Researcher: A proline at the start of a helix marks the site in question on our target, a dual specificity protein phosphatase from Synechococcales.

The target sequence is: MAVEPSTTQSIQRFRINWVLINDLAIGPAPRAERHIQRLKAAGIHGVLSLCSLEEAKPPQGFTDQFQCQRILLPDHRSPEVLTLHQLKSSLIALSELRQQGPVFVHCVAAVERSPLICMAWLVQQQQLNPSEALDYLMQVHPGSNPLPRQLALLKQLNETQNQ

The starting minibinder, 65 residues long, is: MNLDDYSEEELRIIAEELQERYEEEMKNPNSPLRRRSGGYRFEPIPVDWDTFSVEEFKGVISFFL

Co-folded model of the target and the binder:
């Protein structure tokens, strides 16, 4: 994980890591005007947010600058368990956003939820097996820390991909 | 390996051991999975195995095999 200098440093350091250049990028939640400018400079058109507004409020005007969708996914702090349906719904939202250009996927810290969705995208769209997807994602976004249930969901998704 | 031949208790033990090995590997700063990182610190998230179903244990095991 790349480190930035202080101020807002009590917050996750903002980085844009390409999963696939000009297609899909991952990083923590955008929180400031300068994060909007970095996303625009990177060519990001769409943003998929996997956390609630209470967890991470975007900067003012964010939804005027990007095509945005929000799908709330549970993480380890929630009593709810992330389901295969939620995973598939997130991939549909991602596919819709990618029709208009490169997409940035985030949750709060890009540790659990957004890495999982990126791995699922690699399984579905790039035909990696789940272990290959984890290995690749760890290379491009080494802060990823998927939960055991989430890894099991990748196996389930892979098993349905042959249809 | 045929996971249907194992009891739930056996599956839990196997899943816990595989997850523990994975977490130990991720804590090692010299592991292949971590050598390219920019100095991030791996912090394992506690797993509540008591909430897992038999199928969930099998899913975890199948991922690591």
């Amino acid at each position: 994980m790349a480190v930035e200098p202080s101020t807002t440093q009590s917050i996750q350091r903002f980085r844009i890591n390409w999963v696939l250049i000009n297609d899909l990028a991952i990083g923590p939640a955008p929180r400031a005007e300068r994060h909007i400018q970095r996303l625009k400079a990177a060519g990001i058109h769409g943003v998929l947010s996997l956390c609630s507004l209470e967890e991470a409020k975007p900067p003012q005007g964010f939804t005027d600058q990007f095509q945005c969708q929000r799908i709330l996914l549970p993480d380890h702090r929630s009593p709810e368990v992330l389901t295969l349906h939620q995973l598939k719904s997130s991939l549909i939202a991602l596919s819709e956003l990618r029709q208009q250009g490169p997409v940035f996927v985030h949750c709060v810290a890009a540790v659990e939820r957004s890495p999982l969705i990126c791995m699922a995208w690699l399984v579905q769209q790039q035909q990696l097996n789940p272990s290959e997807a984890l290995d690749y994602l760890m290379q491009v976004h080494p802060g990823s820390n998927p939960l055991p249930r989430q890894l099991a969901l990748l196996k389930q998704l892979n098993e349905t991909q042959n249809q | 390996m045929n996971l249907d031949d194992y009891s739930e208790e056996e599956l839990r033990i196997i899943a816990e051991e595989l997850q523990e090995r994975y977490e130990e590997e991720m804590k090692n700063p010299n592991s292949p999975l971590r050598r390219r990182s920019g100095g991030y610190r791996f912090e394992p998230i506690p797993v509540d195995w008591d909430t897992f179903s038999v199928e969930e244990f099998k899913g975890v095991i199948s991922f690591f095999l």

Modeller: Every structure and outcome here is a computed prediction, not a laboratory measurement. The starting binder, our first working design, cannot be placed reliably on the target.

Researcher: Compare the binder's Gly38Phe variant with the working design: which should bind more tightly?

Modeller: Neither; the predictions look about equivalent. With either glycine or an aromatic ring in this loop, the binder finds no convincing position.

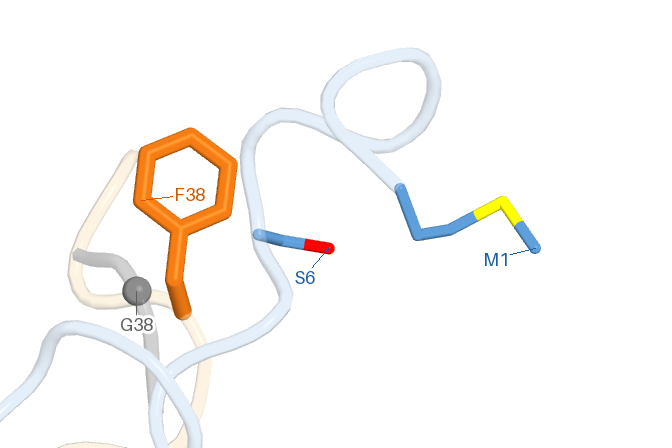
Gly38Phe is shown with the old residue in gray, the new one in orange, and target Met1 and Ser6 in blue. Dashes in these pictures mark polar contacts in a single prediction; the text goes by what most predictions agree on, which may be fewer bonds.

Researcher: Would you expect Tyr22Arg to loosen the hold?

Modeller: No, the predicted hold is about unchanged. Trading a ring for a positive charge in the binder's first helix leaves its placement unresolved.

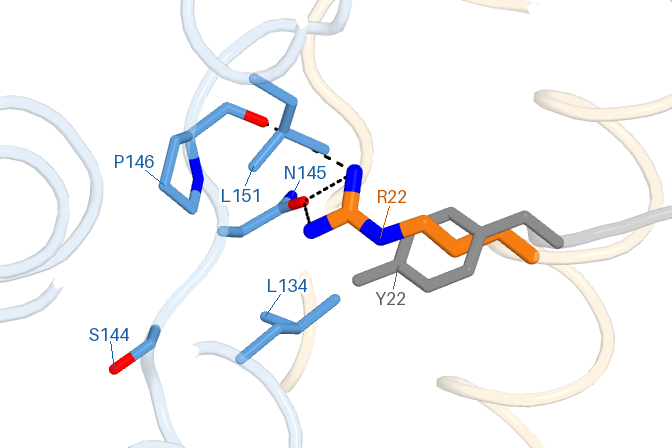
Tyr22Arg is shown with target Leu134, Asn145 and Leu151.

Researcher: What happens to affinity with Phe63Ile?

Modeller: Predicted affinity holds roughly steady. A branched side chain replaces a ring in the second helix, still without reliable contacts to compare. The starting sequence remains the working design.

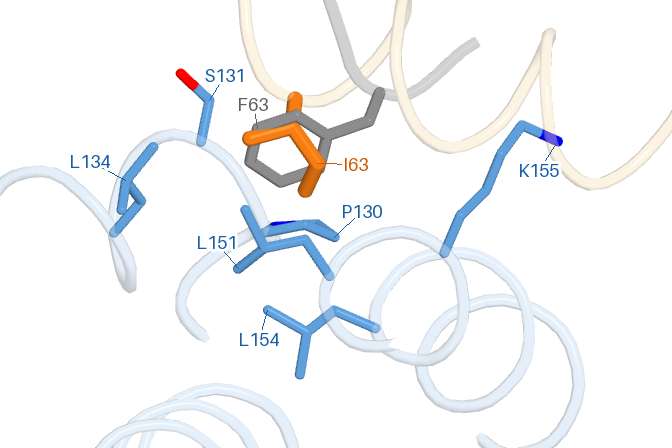
Phe63Ile is shown with target Pro130, Leu134 and Leu151.

Researcher: Does binding rise after Glu16Arg + Leu33Arg + Phe63Leu?

Modeller: Yes, predicted binding rises, and a defined interface appears. The binder's loop residue Arg33 forms a salt bridge with target Asp135, which leucine could not do. Binder Leu63 nestles against the target's nonpolar Pro130, Leu134 and Leu151, with a backbone hydrogen bond to Ser131. Arg16, in the binder's first helix, has no consistent partner. All three substitutions carry forward, though this step cannot divide the credit.

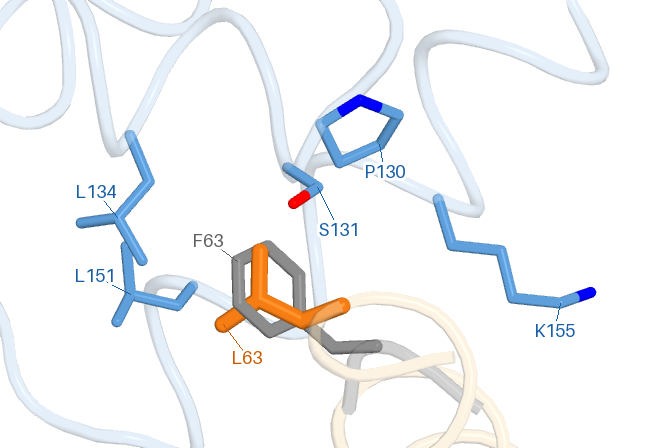
Phe63Leu is shown with target Pro130, Ser131, Leu134 and Leu151.

Researcher: Does Arg21Glu compromise binding relative to that working design?

Modeller: No, it is a large predicted improvement, and it is kept. Neither residue at this first-helix position stays in touch with the target, so contacts do not explain the gain. Reversing the charge might favor the binder's own fold or its overall electrostatics.

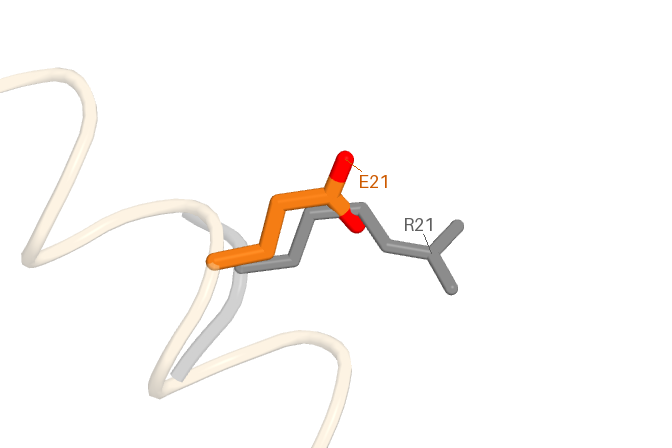
Arg21Glu is shown with no target residue close enough to draw.

Researcher: With Arg36Lys + Tyr40Lys + Leu63Phe, is binding tightened or loosened?

Modeller: Greatly loosened, going by the prediction, and the binder loses its defined placement. In the working design, loop residue Arg36 grazes target Gln139, binder Tyr40 lies against target Pro142 and Gly143, and binder Leu63 occupies the nonpolar patch. Disturbing either of the last two could be costly, but the effects are entangled. None is kept.

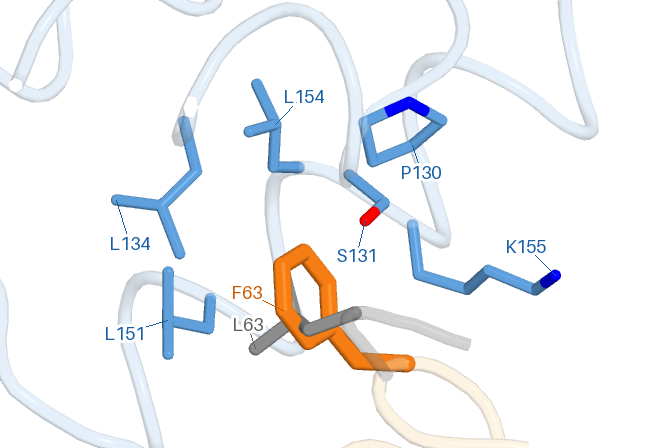
Leu63Phe is shown with target Pro130, Leu134 and Leu151.

Researcher: Which should bind more tightly, Tyr40Pro + Val60Ile + Leu63Tyr or the working design?

Modeller: The working design, by a wide predicted margin, so it stays. The variant has no dependable docking position. Proline removes the binder's Tyr40 ring and constrains its loop, isoleucine enlarges a second-helix residue resting on target Pro148, and tyrosine brings bulk and a hydroxyl to the nonpolar patch. Any of these might contribute.

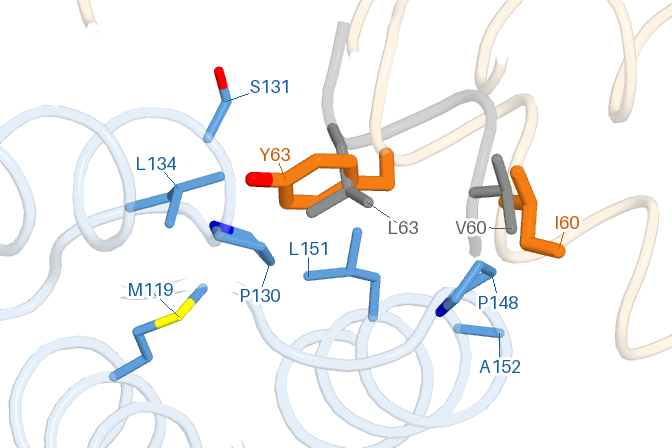
Val60Ile + Leu63Tyr is shown with target Pro130, Leu134, Pro148 and Leu151.

Researcher: Would you expect Ser37Gly + Gly59Ala to loosen the hold?

Modeller: Yes, the modelled hold loosens sharply, and placement becomes uncertain. Beforehand, binder Ser37 touches target Met138, while binder Gly59 skims target Ala152 and Lys155. Glycine may make the loop too flexible, or alanine's methyl may crowd the second helix's approach. Both are dropped.

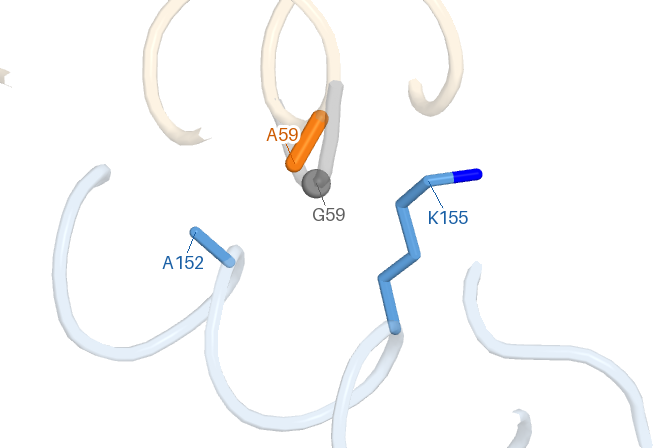
Gly59Ala is shown with target Ala152 and Lys155.

Researcher: What happens to affinity when Tyr22Phe is introduced?

Modeller: Predicted affinity falls. The tyrosine rests against target Leu134, whereas phenylalanine meets Met138 instead. Only a hydroxyl distinguishes them, so it may help orient the ring. The binder keeps Tyr22.

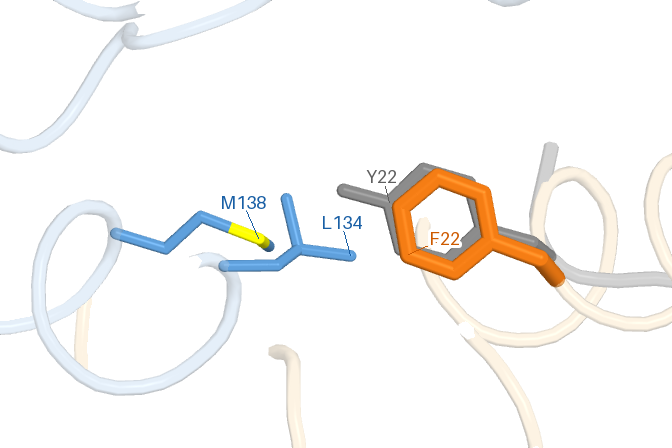
Tyr22Phe is shown with target Leu134 and Met138.

Researcher: Does binding rise after Phe42Arg + Glu56Asp?

Modeller: No, computed binding falls steeply. Binder loop position 42 shifts from target Asn145 to Val111. Binder Arg41 gains a hydrogen bond to Asn145, but binder Tyr40 loses target Gly143. In the second helix, the shorter Asp56 retains glutamate's packing and salt bridge with target Arg149. That suggests the loop is the trouble, without clearing Asp56. Neither is adopted.

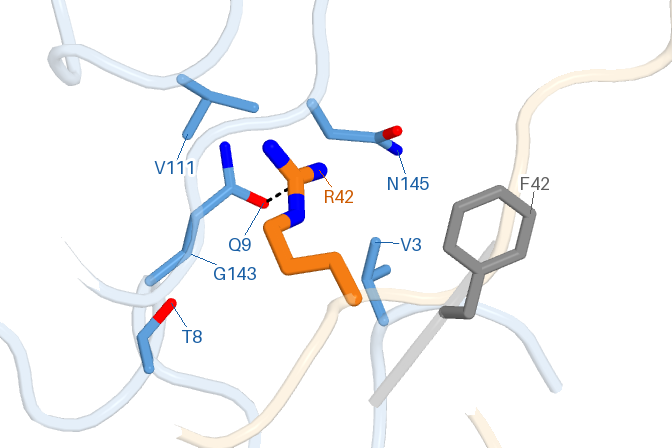
Phe42Arg is shown with target Val111, Gly143 and Asn145.

Researcher: Does Gln19Phe + Ser62Ala compromise binding?

Modeller: No, it is a predicted improvement. In the first helix, Phe19 retains glutamine's contact with target Pro148 and also reaches Leu151. In the second, Ala62 touches target Lys155 as serine did. Binder Trp49 gains target Pro148, while binder Ser37 leaves target Met138. Broader nonpolar coverage and alanine's preference for helices are both plausible reasons. The pair joins the working design.

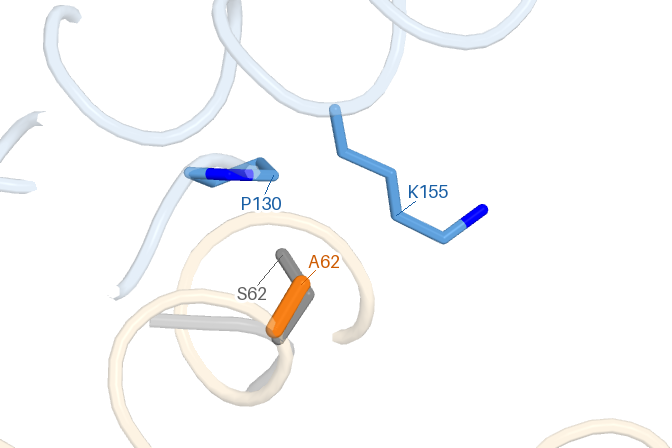
Ser62Ala is shown with target Pro130 and Lys155.

Researcher: With Leu63Ala, is binding tightened or loosened?

Modeller: Loosened, by the look of the prediction. Alanine only brushes target Pro130, Ser131, Leu134 and Leu151, and the backbone hydrogen bond disappears. Binder Phe64 moves onto the two leucines, and binder Tyr22 trades target Leu134 for a hydrogen bond to Asn145. The binder's Phe19 and Tyr40 also lose contacts. A methyl seems too small for this patch, so Leu63 stays.

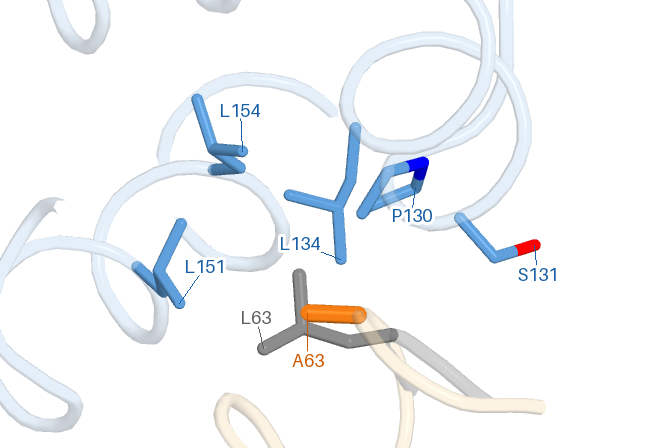
Leu63Ala is shown with target Pro130, Ser131, Leu134 and Leu151.

Researcher: Compare Phe52Val with the working design: which should bind more tightly?

Modeller: The working design is predicted to, by far, and is retained. The binder's Phe52 reaches from a loop across target Pro148 and Arg149, and with valine there is no trustworthy placement. A broad aromatic face suits both proline and arginine, and valine probably cannot cover them.

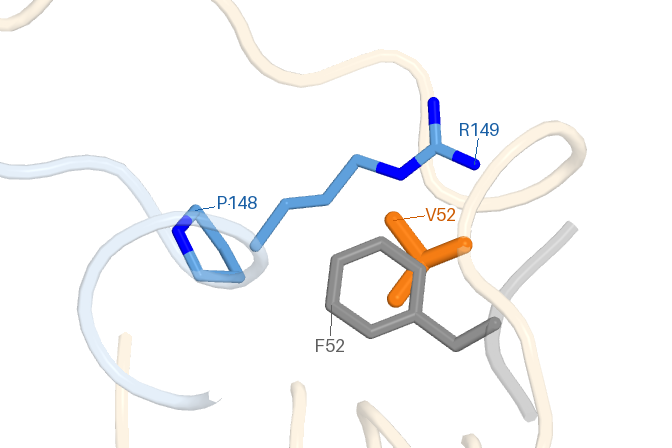
Phe52Val is shown with target Pro148 and Arg149.

Researcher: Would you expect Leu63Phe alone to loosen the hold?

Modeller: Yes, the predicted hold loosens. The ring keeps leucine's nonpolar partners and also presses against target Ser131 and Lys155, but the backbone hydrogen bond is gone. The binder's Ile45 and Phe64 gain contacts, while its Lys58 loses target Lys155. The extra bulk may displace the helix, so touching more residues need not mean a better fit. Leucine is retained.

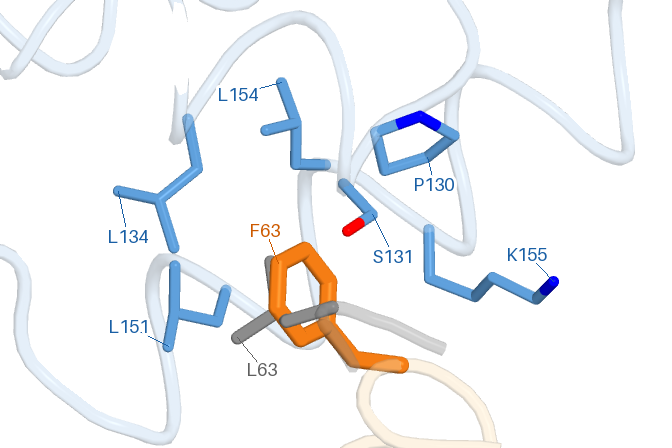
Leu63Phe is shown with target Pro130, Ser131, Leu151 and Lys155.

Researcher: What happens to affinity with Phe52Pro?

Modeller: Predicted affinity falls a long way. Proline still meets target Arg149 but gives up Pro148. The binder's Phe19 and Lys58 lose target Leu151 and Lys155 respectively, and new contacts from its Ile45, Glu56 and Phe64 apparently do not compensate. As with valine, the missing aromatic ring is a likely cause. Phe52 stays.

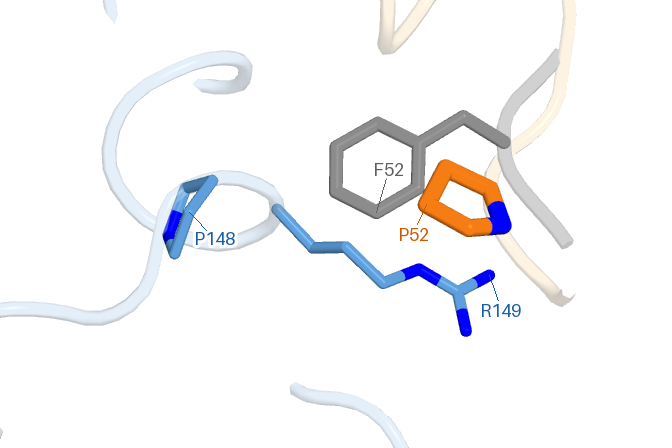
Phe52Pro is shown with target Pro148 and Arg149.

Researcher: Does binding rise after Arg33Lys?

Modeller: Yes, modelled binding rises, and lysine is kept. Both residues form a salt bridge with target Asp135, so that contact alone does not explain it. Binder Arg34 gains a hydrogen bond to the backbone of target Pro142, and binder Phe42 reaches target Met138. Lysine may let the loop settle more favorably.

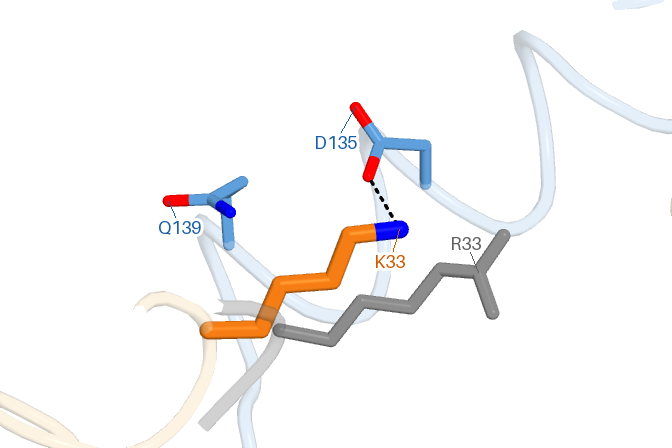
Arg33Lys is shown with target Asp135 and Gln139.

Researcher: Which design comes out best overall?

Modeller: The one carrying Glu16Arg + Gln19Phe + Arg21Glu + Leu33Lys + Ser62Ala + Phe63Leu. It is predicted to bind far better than the start, with a confidently modelled interface.

Its sequence is: MNLDDYSEEELRIIARELFEEYEEEMKNPNSPKRRRSGGYRFEPIPVDWDTFSVEEFKGVIALFL

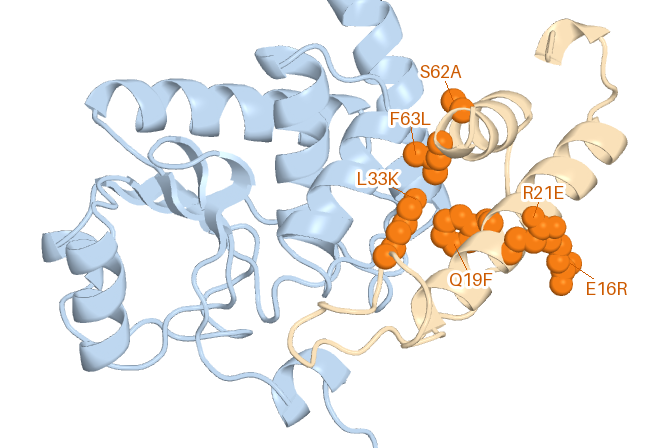
The whole final complex is shown with the target in pale blue, the binder in pale orange, and side chains that differ from the start as orange spheres.

Researcher: What does this target want from a binder?

Modeller: The predictions favor nonpolar cover around target Pro148, supplied by the binder's Phe19, Val47, Trp49, Phe52 and Val60, with binder Glu56 pairing with target Arg149. The aromatic ring at binder position 52 looks especially important, so avoid valine or proline there. Against target Pro130, Leu134 and Leu151, they favor a medium-sized leucine at binder position 63 over small alanine or bulky phenylalanine.

Elsewhere on the binder, they prefer tyrosine to phenylalanine at 22, a positive residue at 33 facing target Asp135, with lysine ahead of arginine, and glutamate over arginine at 21 despite its lack of steady contact. They also favor keeping the binder's Tyr40 and Phe42 rings along the target loop from His141 to Asn145, and leaving its Ser37 and Gly59 alone, though that evidence comes only from combined substitutions.